The target was a saposin B-type domain-containing protein from Ancylostoma.

Target sequence: MKGIIVFLVLLCMITPTNQNDCETCLFVMSGYEMFPAVFPTLTGKKLEDFTCSEAKRHRKSEKLCHKLIKEVTQSKTLAKKLKEDYNKETIVYDFCKSELSEKYCP

Starting minibinder sequence: EKEELEEELAEFDIDDPKYKEKLEKLKKHFQRRINRLESRSGELDPSVVERVKRYFSQWLSAVESAIEAAEEAEEQ

A model of the two together, with the target as the first chain:
Amino acid sequence: MKGIIVFLVLLCMITPTNQNDCETCLFVMSGYEMFPAVFPTLTGKKLEDFTCSEAKRHRKSEKLCHKLIKEVTQSKTLAKKLKEDYNKETIVYDFCKSELSEKYCP
Amino acid sequence: EKEELEEELAEFDIDDPKYKEKLEKLKKHFQRRINRLESRSGELDPSVVERVKRYFSQWLSAVESAIEAAEEAEEQ
């Protein structure tokens, strides 16, 4: 049961990564949503690079971060939803659960 | 060039004379989100509350680190 061979069968076990991808999505989307309100010039590529550098610093996937932000910025519907209302505390969770093309959060 | 966050923030809005003040506003925004989430927790699924609170807390920690770095730079 133990050992490296079992771990190869469950290689997704070392990154059984629904939860890790979920945490990455939540972190990335919350930062991407909040920072332009304070730094109006932090938009576009600069915002993406900043957000994803922070994700990497917190040991989250920088590659997934870029993928997530590109999907949101390429869809006017998603971009509008993300900006609609800071009072909807779960909007980032809803994005990561069901609004994006992949379901990163259960 | 040691602190990636410090470099990224300086690169994005280095000309803003209120750079640190804006970081403090970010800190308050994330804290407010956490507070509102806690006050409405009875209306929400507990597992959702925990996850949302966690990512706001992670960003709060990142902003606090950037404020400390900005304070160190000012004293240099």
């Amino acid at each position: 049961m133990k050992g490296i061979i079992v771990f190869l069968v469950l290689l997704c076990m070392i990154t059984p990564t629904n939860q890790n991808d979920c945490e990455t999505c939540l972190f990335v989307m919350s930062g991407y949503e909040m920072f332009p309100a304070v730094f109006p010039t932090l938009t576009g590529k600069k915002l993406e690079d900043f957000t994803c550098s922070e994700a990497k610093r917190h040991r989250k996937s920088e590659k997934l971060c870029h993928k997530l932000i590109k999907e949101v910025t390429q869809s006017k519907t998603l971009a509008k939803k993300l900006k609609e209302d800071y009072n909807k505390e779960t909007i980032v969770y809803d994005f990561c659960k069901s609004e994006l093309s992949e379901k990163y959060c259960p | 060039e040691k602190e990636e966050l410090e470099e990224e923030l300086a690169e994005f809005d280095i000309d803003d004379p209120k750079y640190k003040e804006k970081l403090e506003k970010l800190k308050k925004h994330f804290q407010r989100r956490i507070n509102r989430l806690e006050s409405r927790s009875g209306e929400l699924d507990p597992s959702v509350v925990e996850r949302v609170k966690r990512y706001f807390s992670q960003w709060l920690s990142a902003v606090e680190s950037a404020i400390e770095a900005a304070e160190e730079a000012e004293e240099q």

Every structure and binding outcome here came from computational prediction, and none was measured in an experiment.

The first variant changed the binder's glutamate 11 to arginine and arginine 36 to asparagine. It ranked lower than the starting design, which remained the template. Neither could be placed reliably on the target, so contacts offered no explanation.

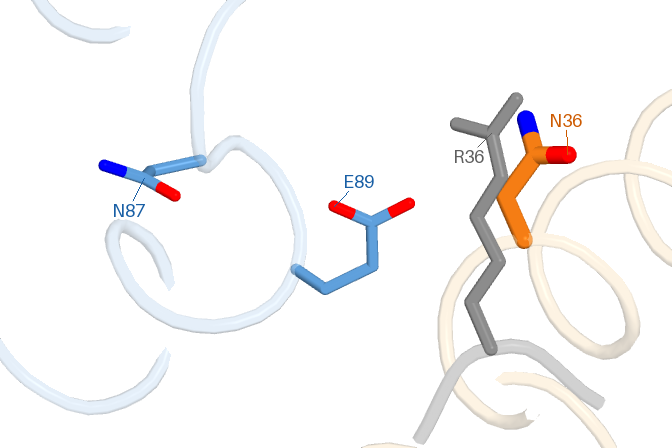
Binder arginine 36 to asparagine near target Asn87 and Glu89, with the old side chain gray, the new one orange and target residues blue. Dashes in these pictures mark polar contacts in a single prediction; a bond that most other predictions lack is treated as absent in the text.

Changing valine 48 to methionine and arginine 51 to glutamate, both in the binder's helix 3, was predicted to be neutral. The binding position stayed uncertain, and the template was kept.

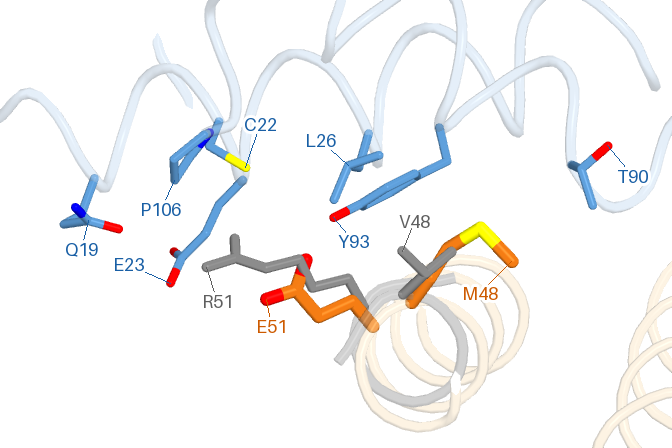
Valine 48 to methionine and arginine 51 to glutamate, with target Cys22, Leu26, Tyr93 and Pro106.

With tyrosine 55 to phenylalanine, also in helix 3, computed binding went down. The replacement removed only a hydroxyl group, but without a dependable pose the loss could not be tied to any contact.

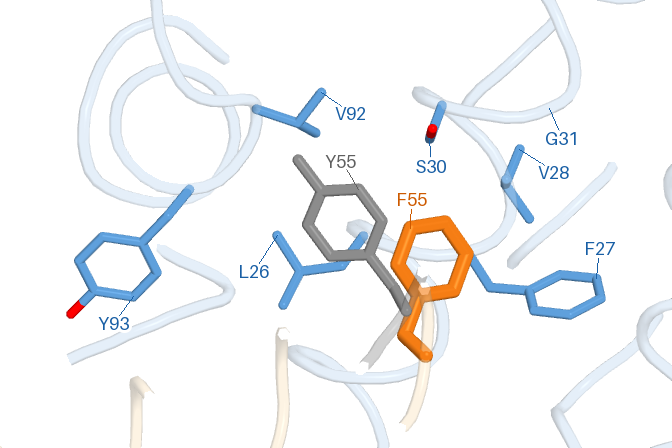
Tyrosine 55 to phenylalanine, with target Leu26, Phe27 and Ser30.

Two replacements in helix 2, phenylalanine 30 to leucine and arginine 33 to tyrosine, were predicted to impair binding. Once more the model settled on no interface that could explain the result.

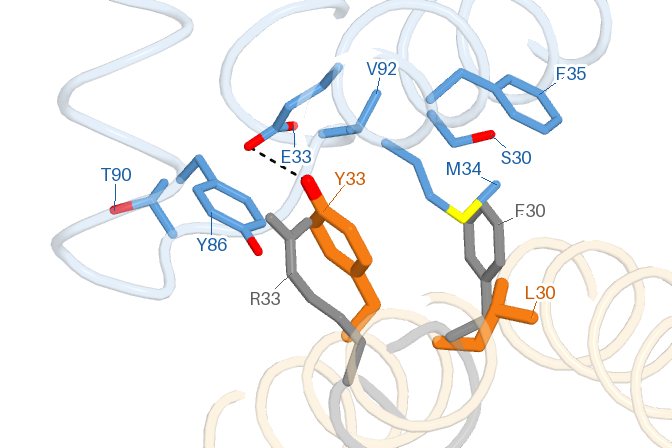
Phenylalanine 30 to leucine and arginine 33 to tyrosine, with target Glu33, Met34 and Phe35.

Phenylalanine 12 to aspartate, in a binder loop, left the rank about the same and was not retained. Exchanging an aromatic ring for a negative charge is drastic, but with both poses uncertain, the tie said little about this position.

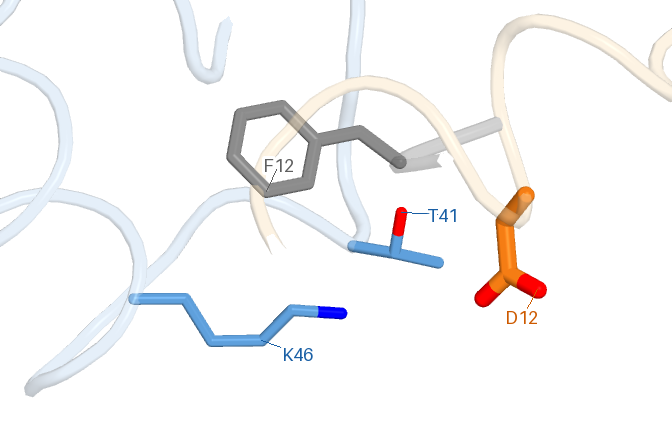
Phenylalanine 12 to aspartate near target Thr41 and Lys46, with the old binder overlaid on the new pose.

The variant with leucine 44 to threonine, in a loop, and tryptophan 59 to glutamine, in helix 3, was inferior by the score. Both replacements gave up hydrophobic surface, though no reliable complex showed whether that was the cause.

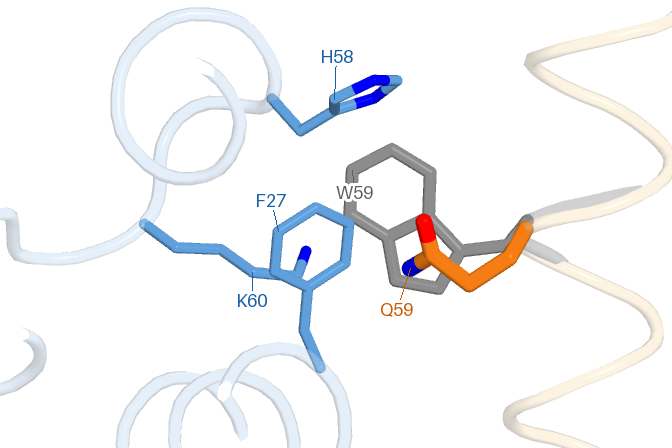
Tryptophan 59 to glutamine near target Phe27, His58 and Lys60, with the old binder overlaid on the new pose.

Lysine 22 to arginine, in helix 2, together with alanine 66 to phenylalanine, in helix 3, was predicted to improve binding, and this variant became the template. A credible pose now appeared. Binder Arg22 donated a hydrogen bond to the backbone of target Val38 and lay against Val38 and Phe39, while binder Phe66 met target Phe50. The broad guanidinium group and the added ring plausibly suited these hydrophobic patches, but their contributions could not be separated.

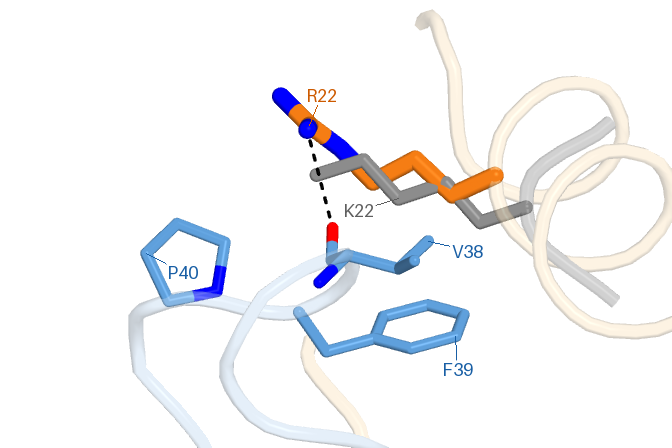
Lysine 22 to arginine, with target Val38, Phe39 and Pro40.

Computed binding went up sharply with alanine 62 to valine, which was carried into the template. In helix 3, the alanine had only grazed target Glu54 and Arg57, whereas the valine rested against Glu54. Its extra methyl groups probably filled a gap beside the nonpolar part of that side chain. The gain came even though binder Glu11 moved close to the similarly charged target Asp49.

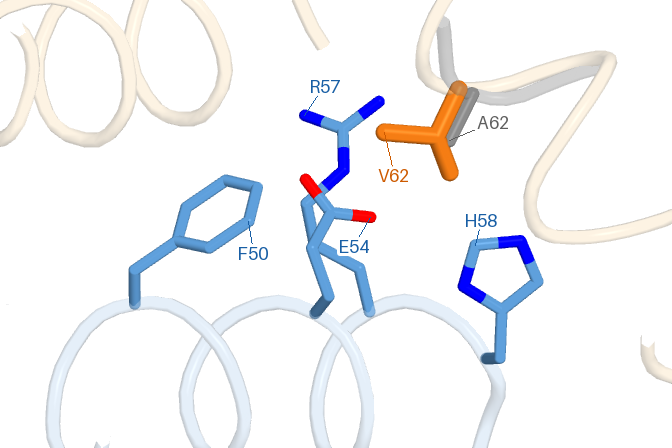
Alanine 62 to valine, with target Phe50, Glu54, Arg57 and His58.

Leucine 5 to valine, in helix 1, and arginine 54 to lysine, in helix 3, were together predicted to be neutral, and the template stood. Binder Leu5 had just brushed target Arg57, and binder Arg54 target Glu23. Neither new residue kept a consistent contact, suggesting that these marginal touches had contributed little.

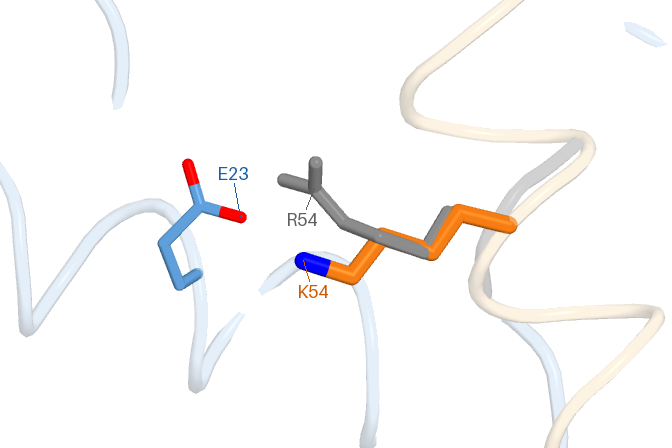
Arginine 54 to lysine, with target Glu23.

Phenylalanine 12 to tryptophan with arginine 33 to asparagine ranked far lower, and the pose became uncertain again. Binder Phe12 had nestled among target Phe35, Phe39, Leu42 and Phe50. Binder Arg33 had touched target Met34, Asn87 and Lys88 and hydrogen-bonded to the backbone of Tyr86. Tryptophan may have been too bulky for the cluster, or asparagine too short to reach arginine's partners.

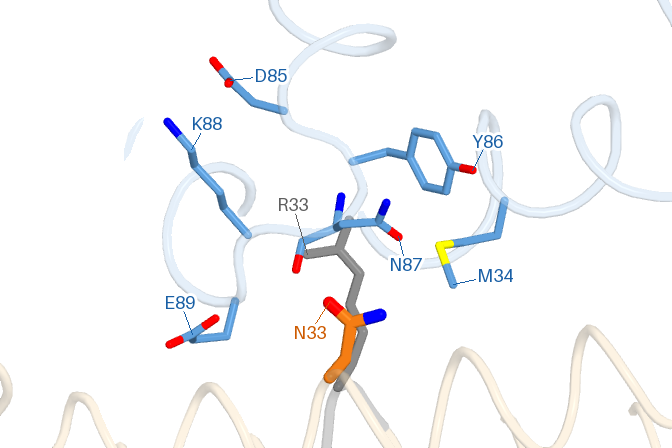
Arginine 33 to asparagine near target Met34, Tyr86, Asn87 and Lys88, with the variant overlaid on the template's pose.

The pair leucine 26 to isoleucine, in helix 2, and glutamine 58 to asparagine, in helix 3, was predicted to be strongly deleterious. Binder Ile26 kept target Phe35, Val38 and Phe39 but lost Met34, and the shorter Asn58 kept target Phe27 but lost His58. Binder Glu8 also left target Phe50 and Glu54. Small changes in branching and length seemed to have loosened the fit more widely.

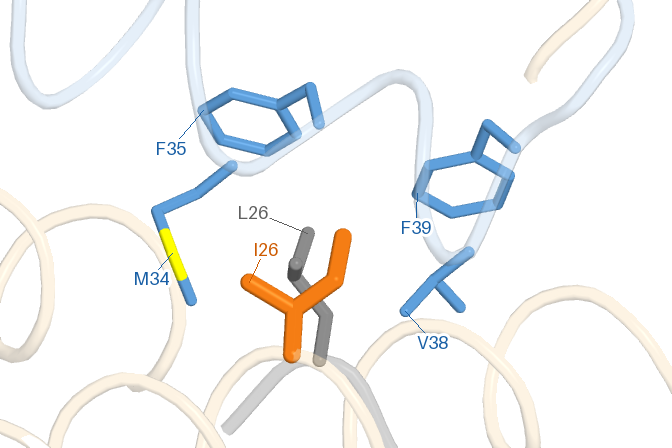
Leucine 26 to isoleucine, with target Met34, Phe35, Val38 and Phe39.

With glutamate 8 to arginine, in helix 1, and tryptophan 59 to phenylalanine, computed binding went down steeply. Binder Arg8 formed a salt bridge with target Glu54 in place of Glu8's bridge with Arg57, merely moving the charge repulsion from one neighbor to the other. Binder Trp59 had hydrogen-bonded to target Ser30 and the backbone of Phe27. Phenylalanine, which has no donor, lost both bonds along with the contacts to target Phe50, Thr51 and Glu54, although it gained Met34. Losing the indole was a likely cause, but was not tested alone.

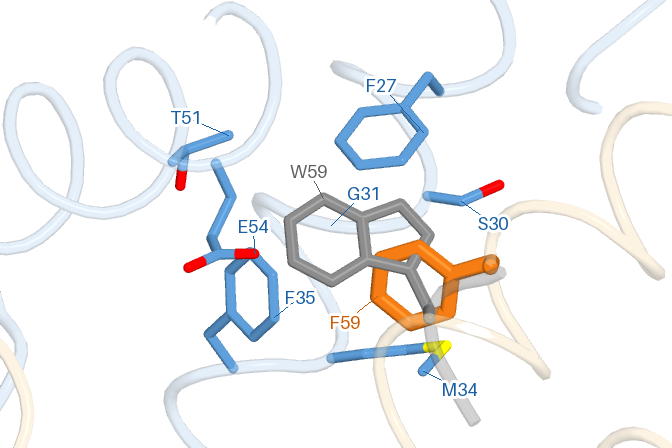
Tryptophan 59 to phenylalanine, with target Phe27, Ser30, Phe35, Thr51 and Glu54.

Tyrosine 19 to valine and arginine 36 to phenylalanine, both in helix 2, were predicted to impair binding. Valine hardly reached target Phe39, against which the tyrosine had rested. Binder Phe36 still touched target Glu89 but could not replace the arginine's salt bridge, and binder Arg22 lost its hydrogen bond to the target backbone. Any of these losses could have mattered.

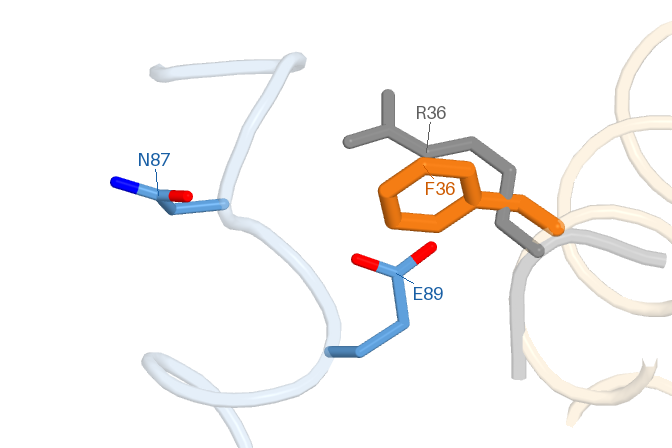
Arginine 36 to phenylalanine, with target Asn87 and Glu89.

The combination of tyrosine 19 to lysine and leucine 26 to phenylalanine was far inferior by the score. Both binder positions lost target Phe39, although Phe26 still met target Met34, Phe35 and Val38. Binder Glu8 again withdrew from target Phe50 and Glu54. As with isoleucine, the result was consistent with a site that favored leucine's shape, though neither replacement at 26 was made alone.

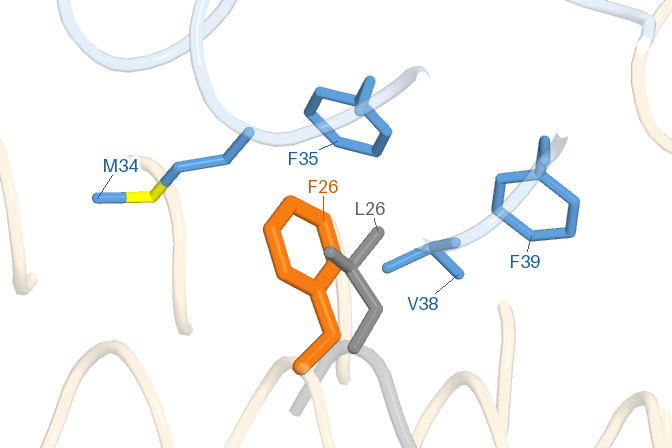
Leucine 26 to phenylalanine, with target Met34, Phe35, Val38 and Phe39.

Phenylalanine 30 to isoleucine with valine 62 to aspartate ranked much lower. Binder Phe30 had lain against target Met34 and Phe35, whereas isoleucine only skimmed Met34. Binder Asp62 had no lasting contact, plausibly because it brought a negative charge to where valine had met target Glu54. The whole pose shifted.

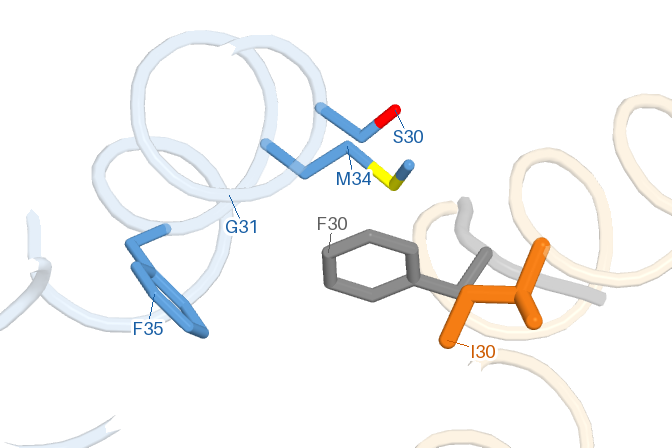
Phenylalanine 30 to isoleucine, with target Ser30, Gly31, Met34 and Phe35.

On its own, phenylalanine 30 to methionine was predicted to be deleterious. Methionine retained target Met34 but lost Phe35, and binder Phe12 parted from target Phe39. New contacts from binder Tyr55 and Phe56 did not compensate. This single replacement suggested that position 30 needed an aromatic ring beside target Phe35, and that a flexible hydrophobic chain was not enough.

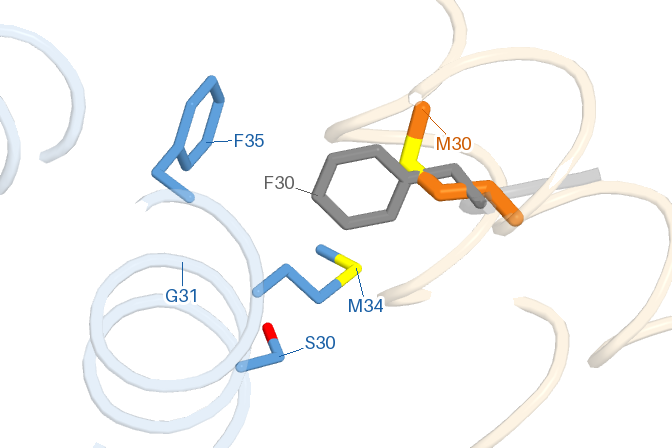
Phenylalanine 30 to methionine, with target Ser30, Gly31, Met34 and Phe35.

Computed binding went down markedly with phenylalanine 30 to arginine and tyrosine 55 to glutamine. Binder Arg30 found no stable partner, as might be expected of a charge at a hydrophobic site. Binder Gln55 kept target Leu26 and Phe27 but lost the tyrosine's contact with Glu23. The earlier results at position 30 made the arginine a likely contributor, while the glutamine's share was unclear.

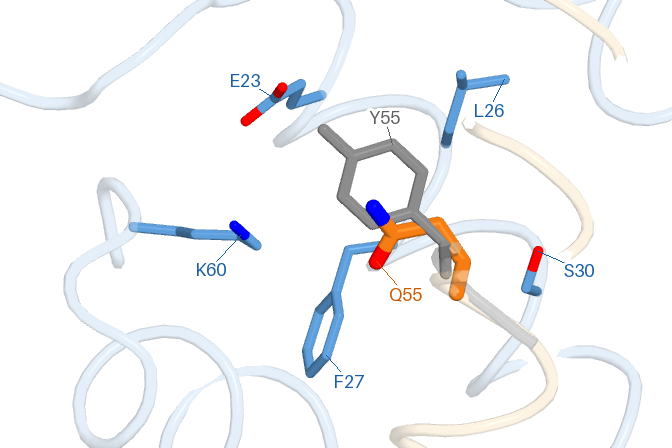
Tyrosine 55 to glutamine, with target Glu23, Leu26, Phe27 and Ser30.

Valine 48 to glutamine with tyrosine 55 to valine was superior by the score and became the template. Binder Gln48 lay against target Tyr93, as the valine had. Binder Val55 kept target Leu26 and Phe27 and, like glutamine before it, gave up Glu23, so that contact appeared dispensable. Binder Arg51 newly reached target Pro106, and binder Val52 reached target Leu26. A compact nonpolar residue at 55 may have let helix 3 settle better, although neither replacement could be credited alone.

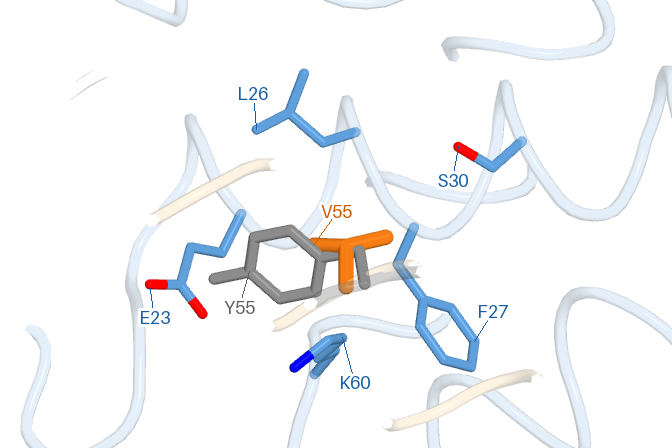
Tyrosine 55 to valine, with target Glu23, Leu26, Phe27 and Ser30.

Phenylalanine 12 to methionine with valine 52 to arginine was predicted to be neutral and was not adopted. Binder Met12 kept only Phe39 of the target's hydrophobic cluster. In helix 3, binder Arg52 lost target Leu26 but kept Tyr93 and formed a salt bridge with Glu89, while binder Gln48 gained a hydrogen bond to Tyr93. The polar gains may have offset the lost hydrophobic contacts.

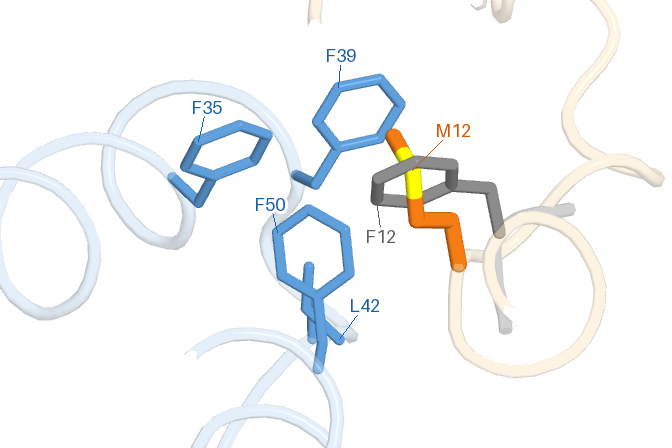
Phenylalanine 12 to methionine, with target Phe35, Phe39, Leu42 and Phe50.

The best design carried lysine 22 to arginine, valine 48 to glutamine, tyrosine 55 to valine, alanine 62 to valine and alanine 66 to phenylalanine. It ranked far higher than the start, and its interface was predicted with confidence.

Final sequence: EKEELEEELAEFDIDDPKYKERLEKLKKHFQRRINRLESRSGELDPSQVERVKRVFSQWLSVVESFIEAAEEAEEQ

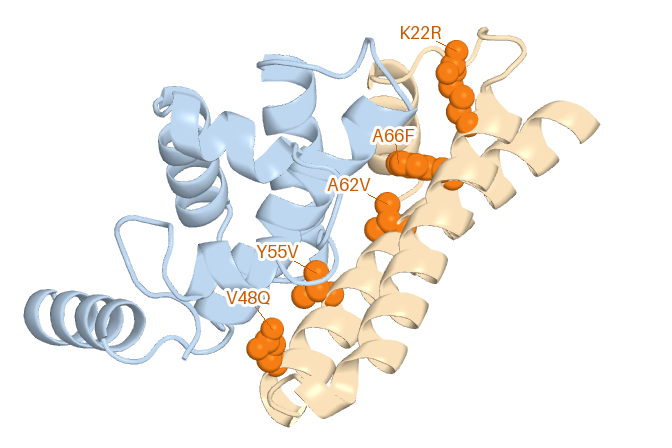
The final complex, with the target pale blue, the binder pale orange and side chains that differ from the start as orange spheres.

Overall, the predictions favored close hydrophobic coverage of target Met34, Phe35, Val38, Phe39 and Phe50, provided by binder Phe12, Tyr19, Leu26, Phe30 and Phe66, with Arg22 bonding to the backbone of target Val38. Along helix 3, they favored tryptophan at 59, spanning target Phe27 to Phe50 and donating a backbone hydrogen bond, and small nonpolar side chains at 55, against target Leu26 and Phe27, and at 62, against target Glu54. Around this core, binder Arg33, Arg36, Arg40 and Arg54 paired with target Glu33, Glu89 and Glu23, and binder Glu8 with target Arg57.

The evidence was clearest for Val62 and Phe30, since most other replacements came in pairs. The predictions argued against removing the ring at binder position 30 and, more tentatively, against reshaping Leu26, shrinking Trp59, abandoning target Phe39, breaking the salt bridge from Arg36, or placing an acidic side chain at 62.